How does a helix grip a surface that mixes greasy side chains, exposed backbone and long, positively charged arginines? Nonpolar groups favor burial, while polar groups need partners to replace the water they give up. A 94-residue minibinder faces this problem on the UPF0125 protein HDE77_000530. All structures and binding effects here are computed, not measured.

Target, possibly one domain of the protein: MAEHTITVDVVYASAEQQILRRIELAEGSTVMQAIDASGIVEMLPQATVDPDRLGIFSRKVSAQQVVQAGDRIEIYRPLVLNPMEARRRRARQDRPANGTDRPDR

Starting binder: SEESKEEYRKEVNRRADAFVDKIEEKLEDVLEEEFEDEEEAEEKVEKVMDKAYSEVEKEYKEEEGVSTKIIEFAFVLGKSILYQIYEEIAEEAQ

Each round mutates the reference, the best design so far.

## Round 1

Q: Does F73L show enhanced predicted affinity over the starting binder?

A: No, diminished. Binder Phe73, in helix 3, rests against target Val11, Ala13, Gln18, Ile19 and Leu20. With leucine, no reliable bound arrangement emerges. The smaller side chain probably cannot cover this mostly nonpolar patch, and Phe73 stays.

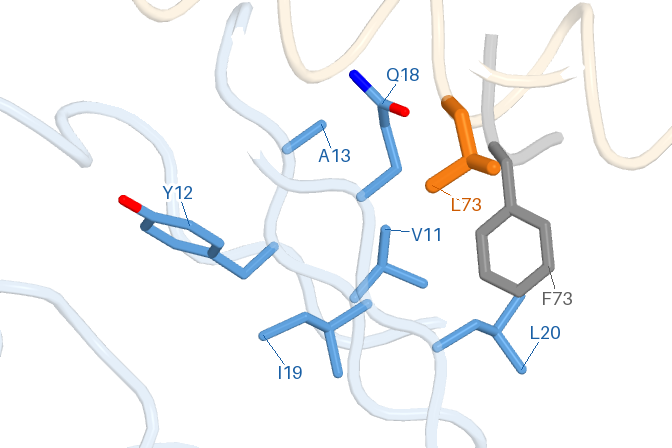
F73L near target Val11, Ala13 and Leu20, with the old side chain gray, the new one orange and target residues blue. Only one of the repeated predictions is pictured each time, with dashes for its possible hydrogen bonds; some don't hold up in repeat predictions, and the text doesn't count them.

## Round 2

Q: Would K79S be worth keeping for binding purposes?

A: Yes, predicted binding improves, and it joins the reference. Like the lysine, binder Ser79 in helix 3 touches target Tyr76 and hydrogen-bonds to target Ser58. The binder shifts, and its Tyr83 gains hydrogen bonds to the backbone of target Ser58 and Lys60. A short, neutral side chain may let the helix settle against this positive loop.

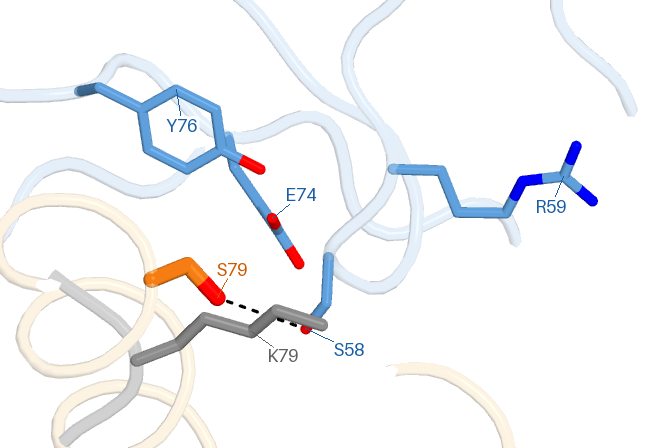
K79S near target Ser58 and Tyr76.

## Round 3

Q: Is R9K+L77D+E88K expected to keep, gain or lose binding?

A: Likely to keep it, so the reference stands. Binder Asp77 retains leucine's contacts with target Ala13 and Ser14 and adds a salt bridge to target Arg77. Binder Lys9, in helix 1, trades packing for a backbone hydrogen bond to target Glu16, while binder position 88 loses target Pro83. Gains and losses may cancel.

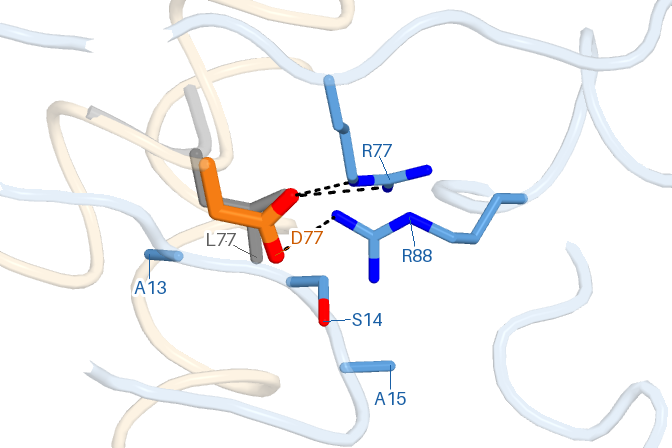
L77D near target Ala13, Ser14 and Arg77.

## Round 4

Q: In the predictions, does R9Y+F75W+I85E improve or spoil binding?

A: It spoils it and is dropped. Binder position 9 leaves target Ala15 and Glu16 for Gln18. In the binder's helix 3, Trp75 swaps contact with target Arg72 for a hydrogen bond to Ser58, and Glu85 reaches target Arg90. However, binder Tyr83 and Gln84 lose backbone hydrogen bonds to target Lys60 and Val80, respectively. No single mutation can be blamed.

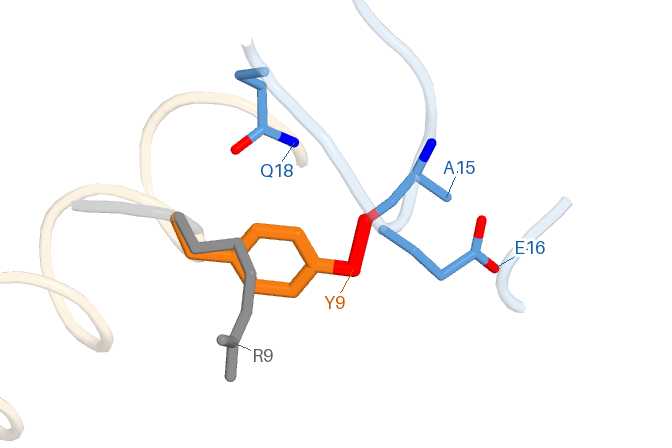
R9Y near target Ala15, Glu16 and Gln18, with the old binder overlaid on the new pose.

## Round 5

Q: Does E87D enhance computed affinity over the reference?

A: No, it is comparable, and Glu87 stays. This binder glutamate in helix 3 forms salt bridges with target Arg53 and Lys60, which the shorter aspartate hardly reaches. New bridges from binder Asp17 and Asp21 to target Arg90 and Arg87 may compensate.

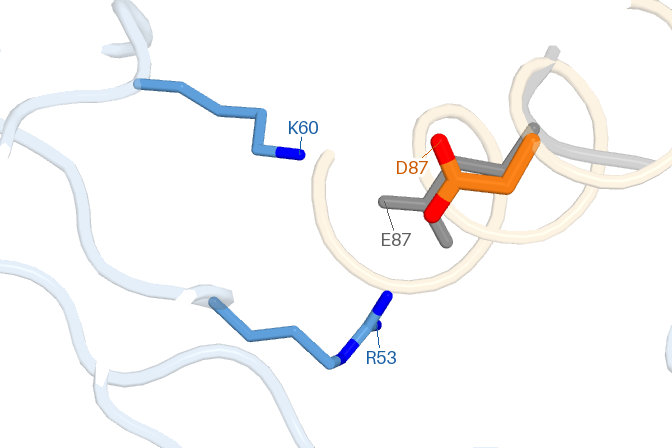
E87D near target Arg53 and Lys60.

## Round 6

Q: If S80N were adopted, would binding benefit?

A: Yes, modelled binding improves, making this the reference. Binder Asn80, in helix 3, preserves serine's contact with target Tyr76 and hydrogen bond to the target Arg77 backbone, and now reaches target Leu79. Binder Gln84 moves its backbone hydrogen bond from target Val80 to Leu79. The longer polar side chain seems to fit this loop better.

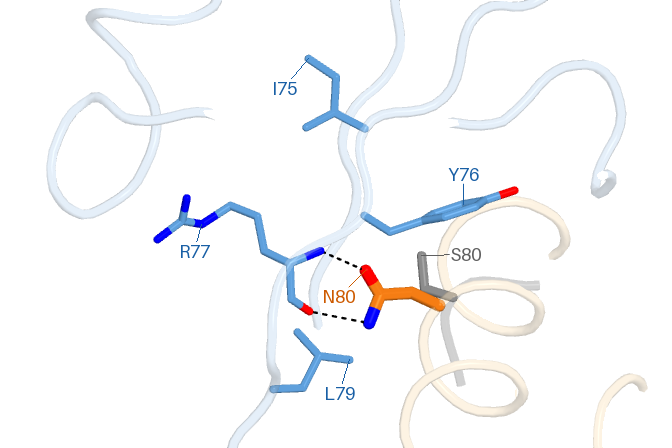
S80N near target Tyr76, Arg77 and Leu79, with the old binder overlaid on the new pose.

## Round 7

Q: Should we expect F75M to keep, gain or lose binding?

A: It is predicted to keep it, and Phe75 remains. In this reference, binder Phe75 only grazes target Ser58 and Arg72, as does methionine, so probably little is at stake. A salt bridge appears between binder Glu57 and target Arg72, without evident benefit.

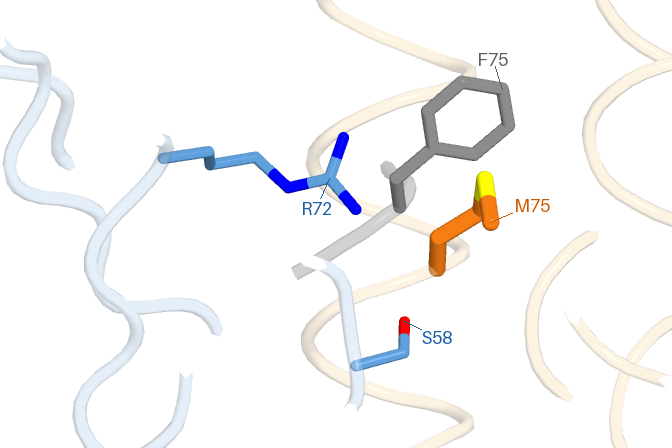
F75M near target Ser58 and Arg72.

## Round 8

Q: Does N13S+E72K+E87R tend to improve or spoil predicted binding?

A: It spoils it badly and is discarded, with no dependable complex modelled. Binder Asn13 had hydrogen-bonded to the target Ala15 backbone. Binder Lys72 could relieve repulsion from target Asp9, but adds positive charge near target Arg72. Binder Arg87 replaces the acidic partner of target Arg53 and Lys60. Repulsion is plausible, though the three effects cannot be separated.

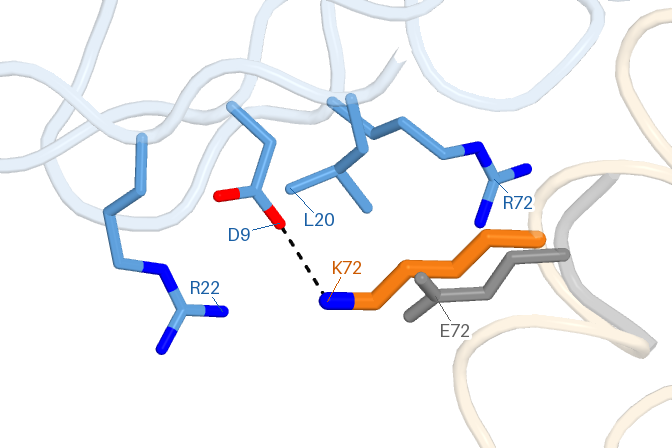
E72K near target Asp9 and Arg72.

## Round 9

Q: Does A52G+K61R+L77R show higher predicted affinity than the reference?

A: Yes, enhanced, and all three carry forward. Binder Arg77 extends leucine's contacts with target Ala13 and Ser14 to Ala15. Binder positions 52 and 61, in helix 2, have no lasting target contact before or after. The pose changes, bringing binder Tyr53 against target Phe57 and binder Val76 against target Tyr12. Credit belongs to the combination.

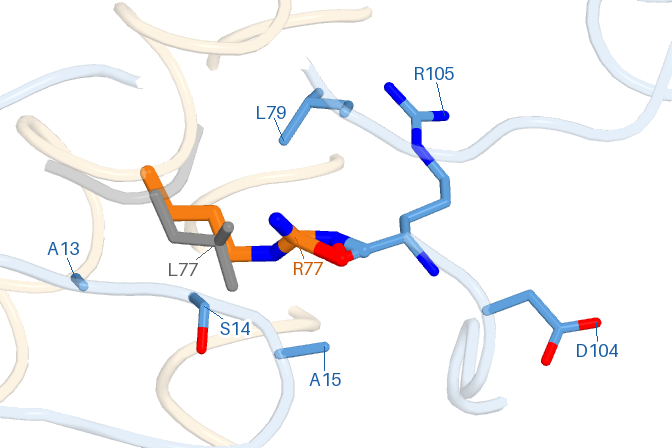
L77R near target Ala13, Ser14 and Ala15.

## Round 10

Q: Would R77L+S79K+N80S be worth adopting?

A: No, predicted binding declines sharply. These mutations restore three starting residues. Binder position 77 loses target Ala15, while positions 79 and 80 still hydrogen-bond to target Ser58 and Arg77. Binder Tyr53 loses its contacts with target Phe57 and Arg72. The decline fits the earlier gains from binder Ser79 and Asn80, which both stay.

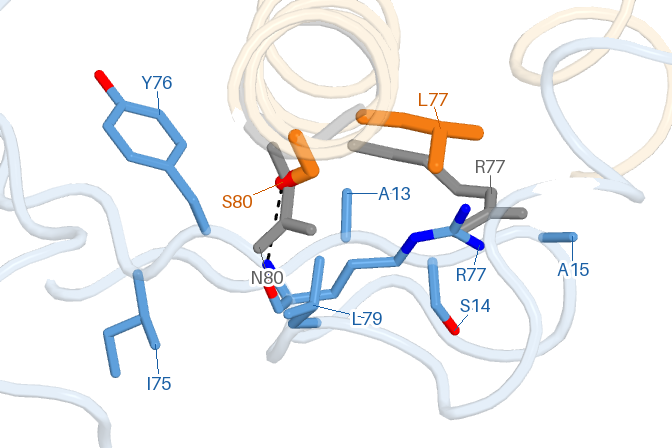
R77L and N80S near target Ala13, Ala15, Tyr76 and Arg77.

## Round 11

Q: Is D29N+D50R+N80F likely to keep, gain or lose binding?

A: It is predicted to lose a great deal and is set aside. Binder Phe80 touches target Tyr76 and Arg77, but asparagine's backbone hydrogen bond is gone. In helix 2, binder Arg50 forfeits aspartate's salt bridge to target Arg59. Binder position 29 has no stable target contact either way. The binder shifts, and either lost polar interaction could contribute.

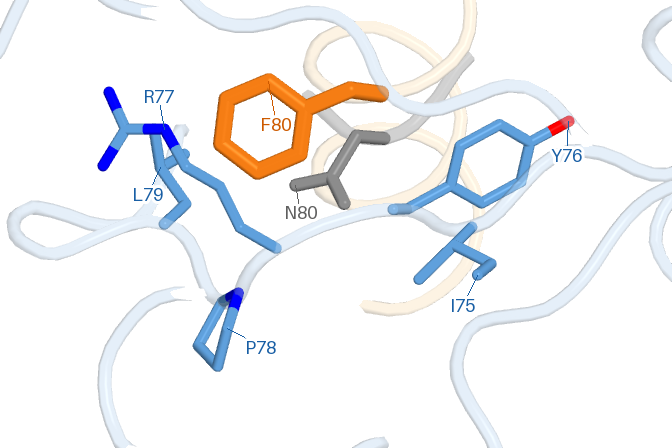
N80F near target Tyr76, Arg77 and Leu79.

## Round 12

Q: On the present reference, does F73L improve or spoil modelled binding?

A: It spoils it severely, so Phe73 stays. Binder Leu73 touches only target Gln18, giving up Val11, Ala13, Ile19 and Leu20. Losses in two backgrounds suggest that the broad aromatic ring anchors the interface.

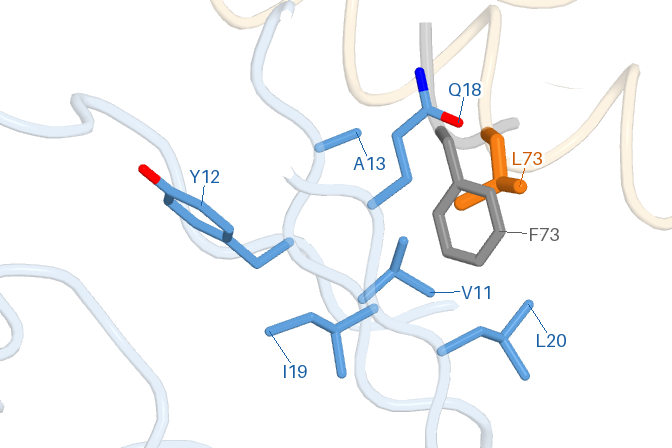
F73L near target Val11, Ala13, Gln18, Ile19 and Leu20.

## Round 13

Q: Does Y83H enhance predicted affinity?

A: No, it diminishes it, and Tyr83 remains. Histidine in the binder's helix 3 still lies against target Lys60 and Tyr76 and hydrogen-bonds to the target Ser58 backbone, but loses the bond to the Lys60 backbone. Tyrosine's longer reach and hydroxyl probably suit this loop better.

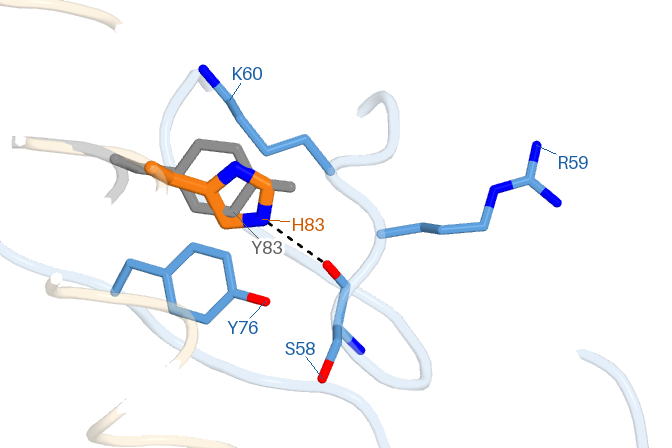
Y83H near target Ser58, Lys60 and Tyr76.

## Round 14

Q: Would R77L alone be worth keeping?

A: Not especially; computed binding barely changes, and binder Arg77 stays. Leucine holds target Ala13 and Ser14, losing only Ala15. Arginine alone therefore seems not to explain round 9, and the decline in round 10 probably involves binder positions 79 and 80.

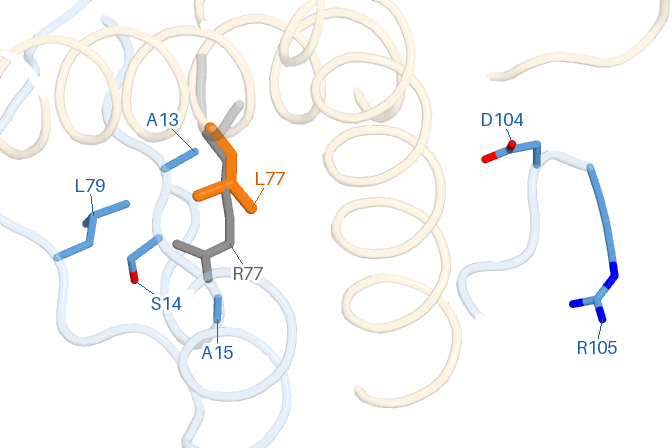
R77L near target Ala13, Ser14 and Ala15.

## Round 15

Q: Is I23L+E46K+E91A expected to keep, gain or lose binding?

A: Likely to gain binding, and it becomes the reference. Binder position 46, in helix 2, exchanges a salt bridge with target Arg59 for simple packing. Binder positions 23 and 91 make no persistent target contact before or after. Elsewhere, binder Met49, Asp50 and Glu88 gain contacts with target Ser58, Arg59 and Arg89, respectively. These may help, but the contacts do not reveal which mutation is responsible.

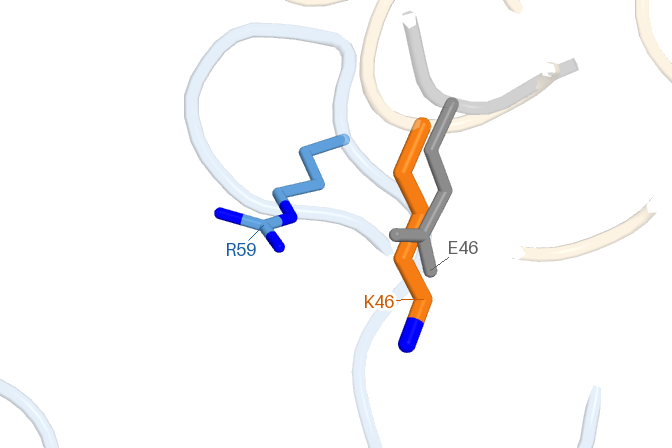
E46K near target Arg59.

## Round 16

Q: Does R9K tend to improve or spoil predicted binding?

A: It seems to do neither, so Arg9 stays. Both long, positive binder side chains lie against target Glu16 and appear interchangeable. A distant salt bridge between binder Glu92 and target Arg89 disappears at little apparent cost.

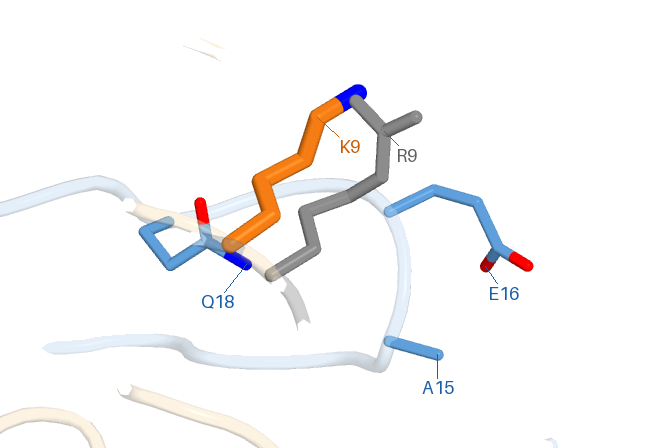
R9K near target Ala15, Glu16 and Gln18.

## What this target wants

The best design, from round 15, is predicted to bind far better than the start, with a confidently modelled interface. It carries I23L+E46K+A52G+K61R+L77R+K79S+S80N+E91A.

Final binder: SEESKEEYRKEVNRRADAFVDKLEEKLEDVLEEEFEDEEEAEEKVKKVMDKGYSEVEKEYREEEGVSTKIIEFAFVRGSNILYQIYEEIAAEAQ

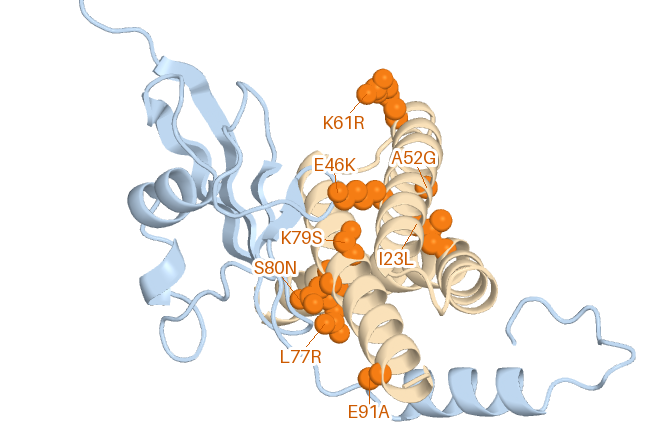
The final complex, with the target pale blue, the binder pale orange and side chains that differ from the start as orange spheres.

The predictions favor an interface built around the binder's helix 3. Binder position 73 prefers a broad aromatic ring over the target's Val11, Ala13 and Leu20 patch. Toward the target loops, they favor hydrogen-bonding side chains of suitable length: short Ser79 at target Ser58, Asn80 at the target Arg77 backbone, and Tyr83 at the backbone of target Ser58 and Lys60.

Binder acids face target Arg59 from position 50, and target Arg53 and Lys60 from position 87, although individual salt bridges can be lost without predicted harm. Binder positions 9, 75 and 77 tolerate the lysine, methionine and leucine tried singly there.

The predictions argue against shrinking binder Phe73 or Tyr83, or restoring Lys79 and Ser80. On the evidence of combined mutations only, they also discourage phenylalanine at binder position 80 and positive charges at 50, 72 and 87.